Student: The target is biotin--[biotin carboxyl-carrier protein] ligase from Rhodobacterales: MGNFYGTLSLPCNDPETASLRSFVAVLAVDDALRAVMGDGPKLALKWPNDVLLNGGKVAGILLESLVVKGQMWGVAVGIGVNLIAAPDMTQVEDGAVYPVSVKVESGVDVTPDGFLKHLAPAFAQWDRQLTTYGFAPIRTAWLARAARLGETITARLPNENVTGRFDTVDENGYLVLNTAKGPRNIAAADVFF

The starting design is a 63-residue minibinder: DDYDDGYLIWLLYDEDDDYITIYVYDDDDDELEPAKKIRKPKGFKAYKVYFDDDGELVVEPIN

Structure prediction before any mutation:
């Protein structure tokens, strides 16, 4: 089909640090997409692990811990990018951001290996920032590209929905919503605009 | 955790066939090279990829 499906594994013995690799991944995907499409199409990052192109989902990140005998060895970073085709709207969850593709939104044809030529160096650069300086520079870069920062959004948790102003992402990568009852720090949720 | 510094190993999945293409990115030289193409092993969801003592690329499933 021509879409990108790539994975790399990184050494990591700390689950909290492993989870931050999704931020590294979306920054790298954002950089690679800008390299192949140029400045015309609008890119934004949707917490926690989506890349949006013209308001639709063009890429997603999936992390898996690599644990052997109760000991964490690393994290696998799975990256999917819709280079040519996006899933049919009837195949997405109700309320999810609709999917888009690079080909349809920008007219650019890029192969998976052609995309990797941009993605691999970008990922290495951001991951060096994380391992050298911690999350702060990653967090700063991510917030500069964040979708709907400063706006009211809803996060769906297993037992409740939390609606509030999207103020920031904290030092642990948690979504911070300012609600009527005060700020809420959310580690994982589906986010609806 | 003793794999060579400056290398990142990428696995690209080809939806159109049963193959995985393994790329090695050399961060020091900013070079990406295809290193190996393997047939997708059945029943495995993840792979460990490293260079052995002889310099050969090894691909092993992770259970």
């Amino acid at each position: 089909m021509g879409n990108f499906y790539g994975t790399l594994s990184l050494p990591c013995n700390d689950p909290e640090t492993a989870s931050l690799r999704s931020f590294v991944a979306v920054l790298a995907v954002d950089d690679a997409l800008r390299a192949v499409m140029g400045d015309g199409p609008k890119l934004a990052l949707k917490w926690p692990n989506d890349v949006l192109l013209n308001g639709g989902k063009v890429a997603g990140i999936l992390l898996e811990s690599l644990v052997v005998k109760g000991q964490m060895w690393g994290v696998a970073v799975g990256i999917g990018v819709n280079l040519i085709a996006a899933p049919d709207m009837t195949q997405v969850e109700d309320g999810a951001v609709y999917p888009v593709s690079v080909k349809v939104e920008s007219g650019v044809d890029v192969t998976p290996d052609g995309f990797l030529k941009h993605l691999a160096p970008a990922f290495a650069q951001w991951d060096r920032q994380l391992t050298t300086y911690g999350f702060a520079p990653i967090r700063t870069a991510w917030l500069a590209r964040a979708a709907r920062l400063g706006e009211t959004i809803t996060a769906r948790l297993p037992n409740e929905n939390v609606t509030g102003r999207f103020d920031t992402v904290d030092e642990n990568g948690y979504l911070v919503l300012n609600t009527a009852k005060g700020p809420r720090n959310i580690a994982a949720a589906d986010v609806f605009f | 955790d003793d794999y060579d510094d400056g290398y990142l190993i990428w696995l690209l999945y080809d939806e159109d066939d049963d193959y995985i293409t393994i790329y090695v990115y050399d961060d020091d030289d900013d070079e990406l090279e295809p290193a190996k193409k393997i047939r997708k092993p059945k029943g495995f969801k993840a792979y460990k990829v490293y260079f052995d003592d002889d310099g050969e690329l090894v691909v092993e499933p992770i259970n």

How does it sit on the target?

Tutor: Every structure and binding outcome here is computed, not measured. The binder's first strand pairs with a target strand, Leu11 and Tyr13 making backbone hydrogen bonds to target Thr7 and Tyr5. Binder Trp10 nestles among target Leu8, Ile79, Leu116, Leu119, Ala120 and Phe123, while binder Tyr23, Tyr25 and Leu32 lie along a target helix. From here on, residues are the binder's unless we call them the target's.

Student: Leu11 pairs with target Thr7, Leu12 touches target Phe4, Pro112 and Leu116, and Leu32 meets target Leu116 and Lys117. Does Leu11Ile + Leu12His + Leu32Phe improve predicted affinity?

Tutor: No, predicted affinity is poorer, and no reliable pose emerges. Polar histidine may suit that greasy patch badly, but the three mutations can't be separated.

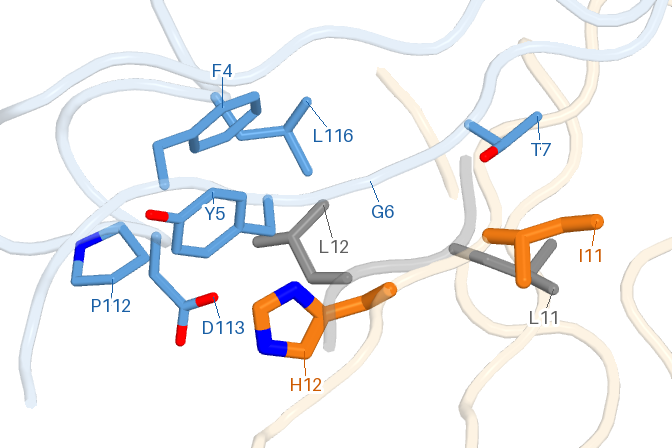
Leu12His and Leu11Ile near target Phe4, Thr7, Pro112 and Leu116, with old side chains gray, new ones orange and target residues blue. Throughout, dashed lines are the polar contacts of just the one model drawn; only those that persist from model to model count as bonds in the text.

Student: Tyr25, on the second strand, covers target Ala120, Pro121 and Ala124. Is Tyr25Ile predicted to bind more strongly?

Tutor: No, it is predicted to bind more weakly, and its placement is uncertain. Those small target residues probably offer a shallow surface that a broad ring covers better than isoleucine.

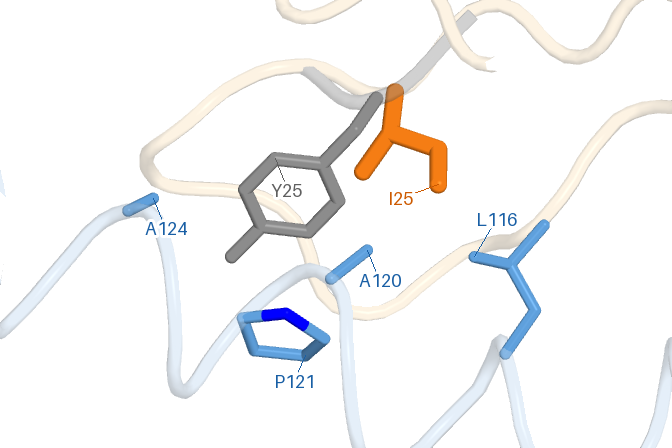
Tyr25Ile beside target Ala120, Pro121 and Ala124.

Student: In the loops, Asp27 forms a salt bridge with target Arg128, while Tyr3 and Phe44 have no steady contact. What's the predicted effect of Tyr3Asn + Asp27Leu + Phe44Tyr?

Tutor: Neutral. Leu27 only grazes target Ala124 and Arg128, and the other two remain unengaged. The salt bridge seems to contribute little.

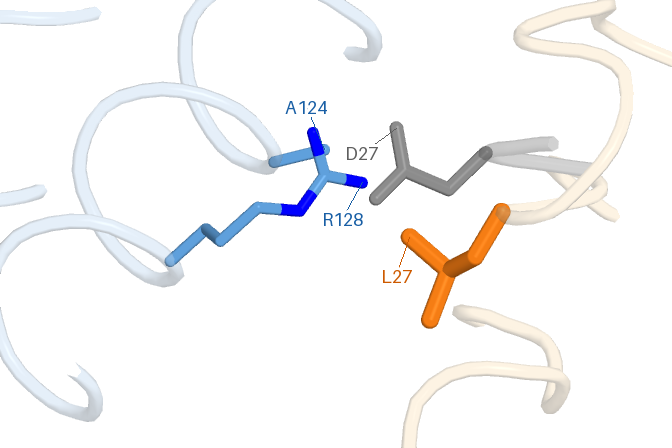
Asp27Leu beside target Ala124 and Arg128.

Student: Loop residue Glu15 hydrogen-bonds to target Tyr5, Tyr25 covers the helix, and Ile62 touches target Leu66. With Glu15Met + Tyr25Asp + Ile62Gln, does the binder hold on any differently?

Tutor: Yes, it is predicted to lose hold, with no dependable pose. A charge in place of the ring could be costly on that nonpolar surface, consistent with Tyr25Ile, though the other mutations may contribute.

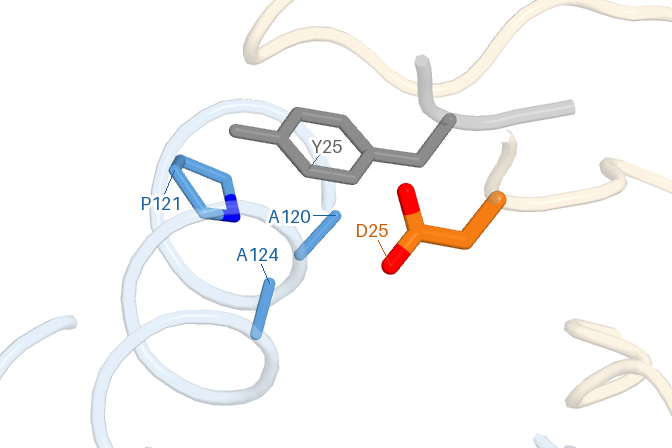
Tyr25Asp, laid onto the earlier design's pose, beside target Ala120, Pro121 and Ala124.

Student: Tyr47, on the fourth strand, just brushes target Ser9. Would Tyr47Leu hold more firmly?

Tutor: No, about as firmly as before in the prediction. The pose is too uncertain to explain why. The starting design remains the running best.

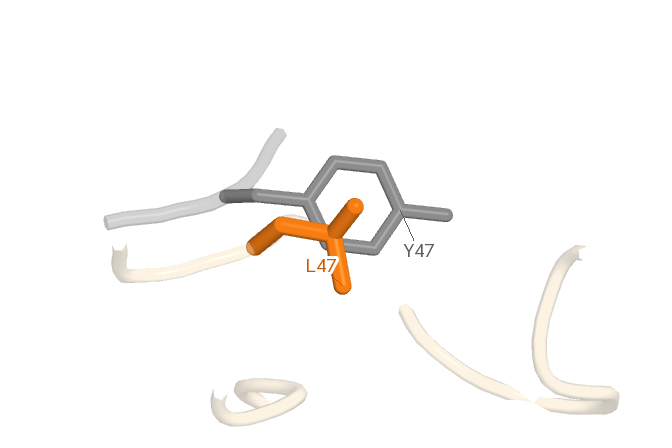
Tyr47Leu, with no target residue close enough to be drawn.

Student: Val49, on the same strand, has no steady target contact. Does Val49Ala give better affinity?

Tutor: Yes, far better predicted affinity, and it becomes the running best. The Ala49 backbone hydrogen-bonds to target Ser9. Tyr13 gains contact with target Gly6 and Glu15 with target Met1, while binder Leu8 leaves target Leu8. Since the new bond uses backbone, the smaller side chain probably helps indirectly, letting the strand settle closer.

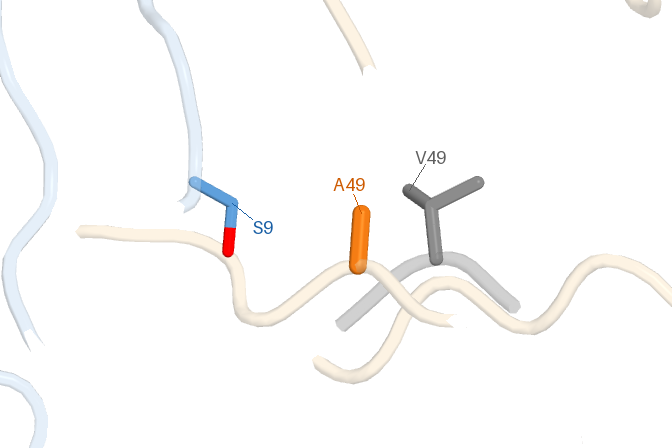
Val49Ala beside target Ser9.

Student: So Ala49 carries forward. Leu11 pairs through its backbone with target Thr7. Is Leu11Tyr predicted to bind more strongly?

Tutor: No, the prediction is weaker binding. The pairing survives, and Phe44, Ala46 and Ile62 gain contacts, but Tyr13 loses target Gly6, Glu15 stops resting on target Met1, and Asp27 leaves target Ala124. The bulky ring may shift how the binder sits.

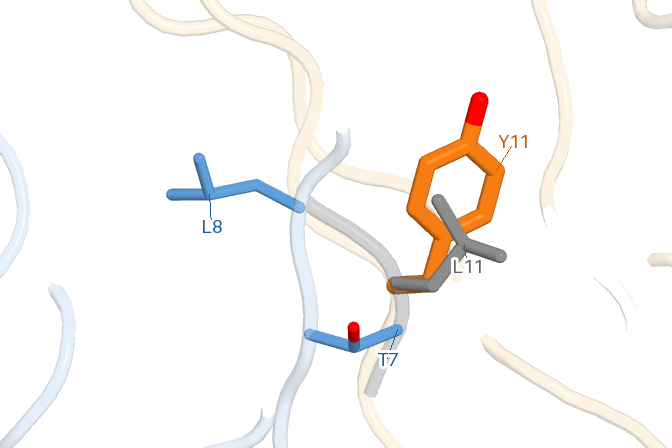
Leu11Tyr beside target Thr7 and Leu8.

Student: Lys48, on the fourth strand, lies against target Trp73. What's the effect of Lys48Leu on modelled binding?

Tutor: Negative. Leucine still touches that tryptophan, but the bond from Ala49 to target Ser9 disappears and several contacts revert to their starting arrangement. A shorter, branched side chain may undo the fit that Ala49 allows.

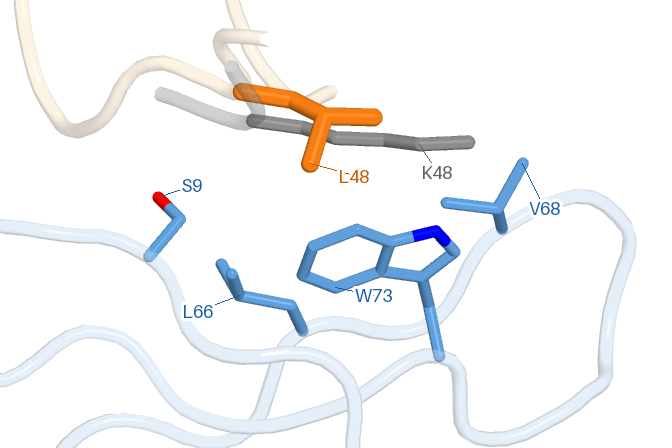
Lys48Leu among target Ser9, Leu66, Val68 and Trp73.

Student: If we swap in Lys48Arg against target Trp73 instead, does the hold change?

Tutor: Not really; it is predicted to be much the same, so Lys48 stays. Arginine reaches target Val68 as well as Trp73, and the Ala49 bond survives. A long, positively charged side chain seems to fit here, as it often does beside tryptophan.

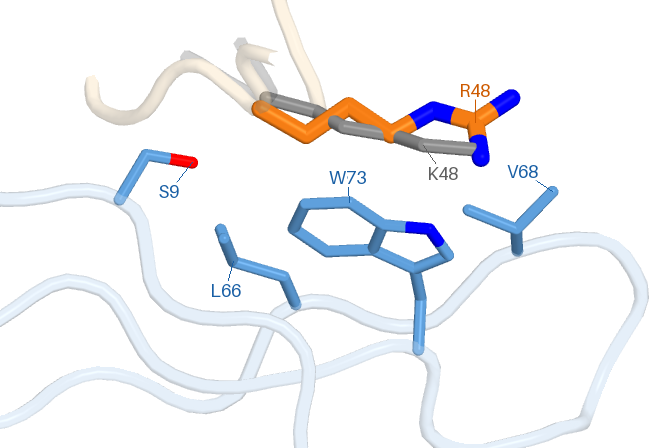
Lys48Arg among target Ser9, Leu66, Val68 and Trp73.

Student: Back at Leu11, opposite target Thr7, would Leu11Gln hold more firmly?

Tutor: No, less firmly in the prediction. Glutamine keeps the pairing, rests on target Thr7 and hydrogen-bonds to target Ser9. However, Ala49 loses its own bond to that serine, and Tyr23 loses target Asp113. The new hydrogen bond may simply displace a more useful one.

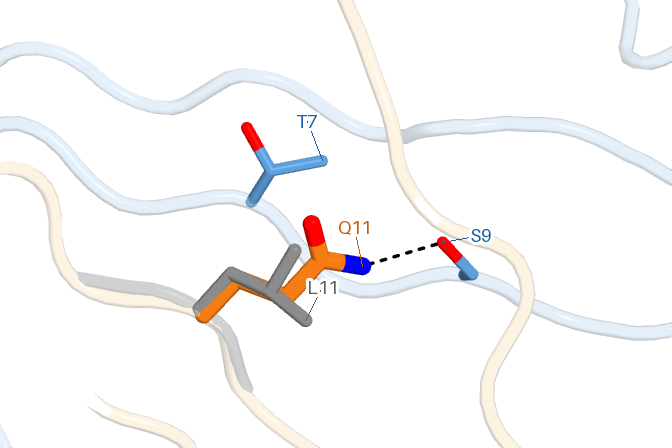
Leu11Gln beside target Thr7 and Ser9.

Student: Leu12 sits by target Phe4, Glu15 now contacts target Met1, and Tyr23 touches target Asp113 and Leu116. Does Leu12Lys + Glu15Arg + Tyr23Met give better affinity than the running best?

Tutor: No, far poorer predicted affinity, without a trustworthy pose. Burying lysine in a nonpolar patch is a plausible cause, but the charge reversal and the lost ring could also matter.

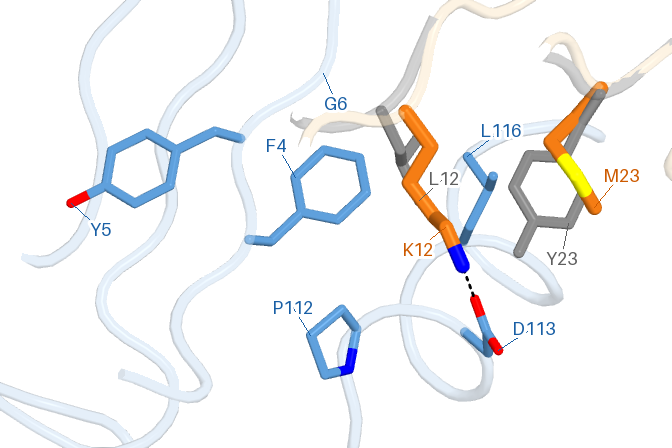
Leu12Lys and Tyr23Met near target Phe4, Pro112, Asp113 and Leu116.

Student: Ile9 pairs backbones with target Ser9, and Tyr23 and Leu32 both touch target Leu116. Is Ile9Ala + Tyr23Ser + Leu32Trp predicted to bind more strongly?

Tutor: No, it is predicted to bind far more weakly, and can't be placed reliably. Alanine may loosen the strand, serine gives up nonpolar surface, and tryptophan may crowd the helix. Any of these could be responsible.

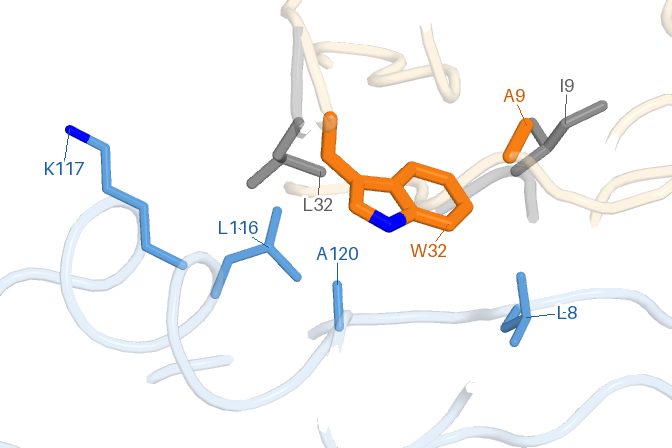
Leu32Trp and Ile9Ala near target Leu8, Leu116, Lys117 and Ala120.

Student: Leu12 and Leu32 also share target Leu116, while loop residue Ala46 skims target Glu64, Leu66 and Ala76. What's the predicted effect of Leu12Val + Leu32Lys + Ala46Leu?

Tutor: Strongly negative, with no clear pose. Shortening one leucine and replacing another with a charge may spoil the nonpolar cover over the helix, though no single mutation is isolated.

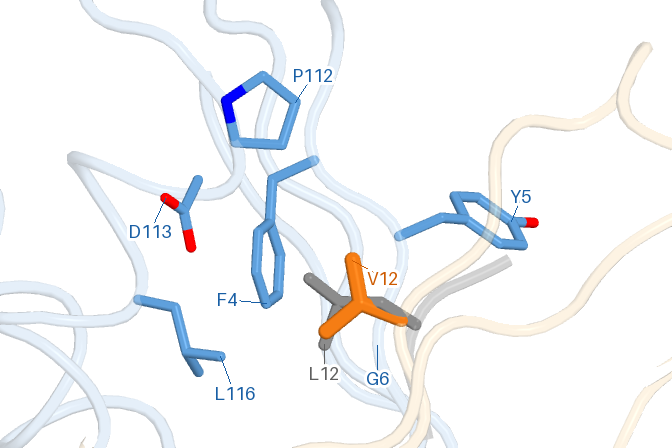
Leu12Val near target Phe4, Pro112 and Leu116.

Student: Leu8 touches target Ala124, Tyr13 hydrogen-bonds to target Thr7, and loop residue Lys45 forms a salt bridge with target Glu64. Does Leu8Asn + Tyr13Phe + Lys45Ser change the hold?

Tutor: Yes, the predicted hold is far weaker. Asn8 makes only glancing contact, and Ser45 has no steady partner. Phe13 keeps its backbone pairing but loses target Gly6 and, lacking a hydroxyl, the bond to target Thr7. Lys48 also leaves target Trp73, and the Ala49 bond goes. These losses probably add up.

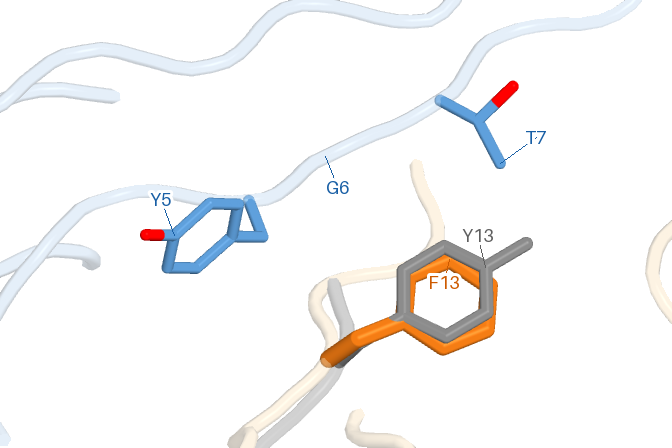
Tyr13Phe beside target Tyr5, Gly6 and Thr7.

Student: Asp27 touches target Ala124 and bridges to target Arg128. Would Asp27Thr hold more firmly?

Tutor: No, it is expected to hold about as firmly, so Asp27 stays. Threonine scarcely reaches either residue. As with leucine here, the salt bridge looks dispensable, perhaps because water competes for those charges.

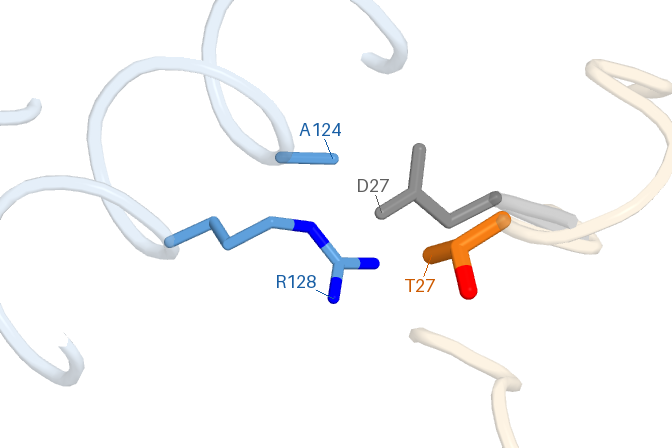
Asp27Thr beside target Ala124 and Arg128.

Student: Tyr19, on the second strand, has no steady contact, Ala46 skims target Glu64 and Leu66, and Lys48 meets target Trp73. Does Tyr19Asn + Ala46Leu + Lys48Arg give better affinity?

Tutor: Yes, better predicted affinity, and all three join the running best. Leu46 rests against target Glu64 and Leu66, Arg48 spans target Val68 and Trp73, and Asn19 stays unengaged. Leu12 trades target Leu116 for Asp113, while Glu15 loses its bond to target Met1 and Tyr23 leaves target Asp113. Since Lys48Arg alone is neutral, fuller packing by Leu46 is a tempting explanation, but Asn19 or the combination could matter. Ala46Leu also appears in a far poorer variant, so it guarantees nothing.

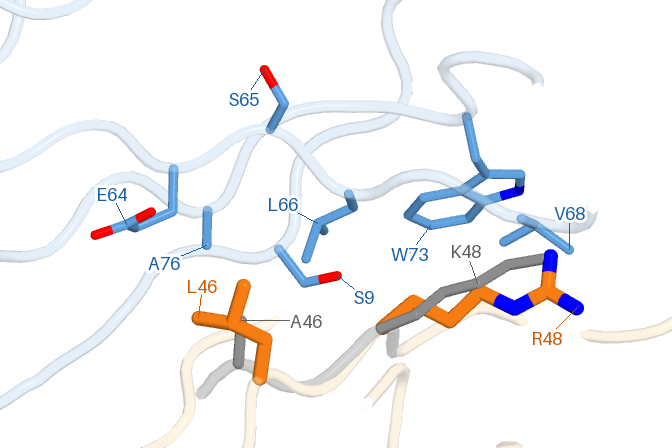
Lys48Arg and Ala46Leu near target Glu64, Leu66, Val68 and Trp73.

Student: Tyr50, on the fourth strand, also touches target Trp73. Is Tyr50Phe predicted to bind more strongly?

Tutor: No, predicted binding is comparable, so Tyr50 stays. Phenylalanine keeps the contact, suggesting the hydroxyl adds little.

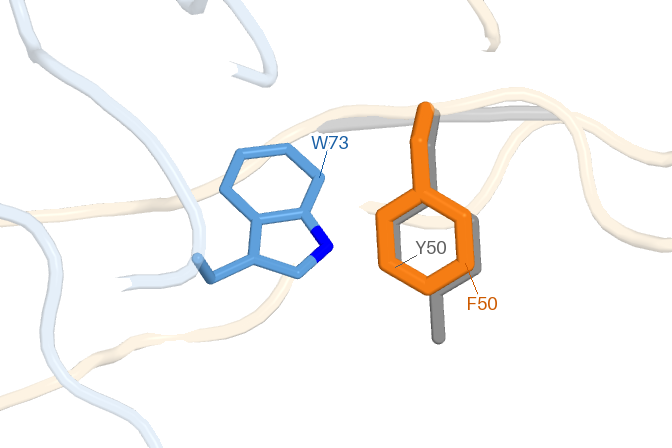
Tyr50Phe beside target Trp73.

Student: Which design comes out best overall?

Tutor: The one with Tyr19Asn + Ala46Leu + Lys48Arg + Val49Ala. It has a confidently modelled interface and is predicted to bind far better than the start. Its sequence is: DDYDDGYLIWLLYDEDDDNITIYVYDDDDDELEPAKKIRKPKGFKLYRAYFDDDGELVVEPIN

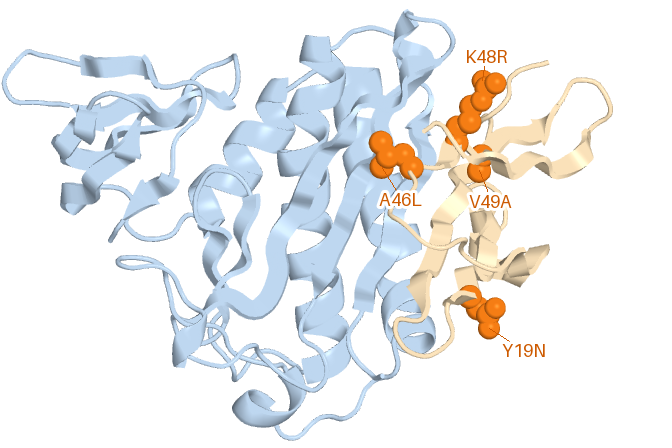
The final complex, with the target pale blue, the binder pale orange and side chains that differ from the start as orange spheres.

Student: What does this target want from a binder?

Tutor: The predictions favor a strand whose residues 9, 11 and 13 pair with target Ser9, Thr7 and Tyr5, with nonpolar side chains covering the neighboring helix. Trp10 is central in the models, though no variant tests it. Tyr25 does better than isoleucine, and the case for keeping Leu12, Tyr13, Tyr23 and Leu32 rests on combined mutations.

Around the fourth strand, they favor a small alanine at 49 with its backbone bonded to target Ser9, lysine or arginine at 48 and an aromatic ring at 50 against target Trp73, and possibly leucine at 46. Position 27 is tolerant.

They disfavor tyrosine or glutamine at 11, leucine at 48, and combinations that shrink the nonpolar side chains facing the helix or replace them with charges.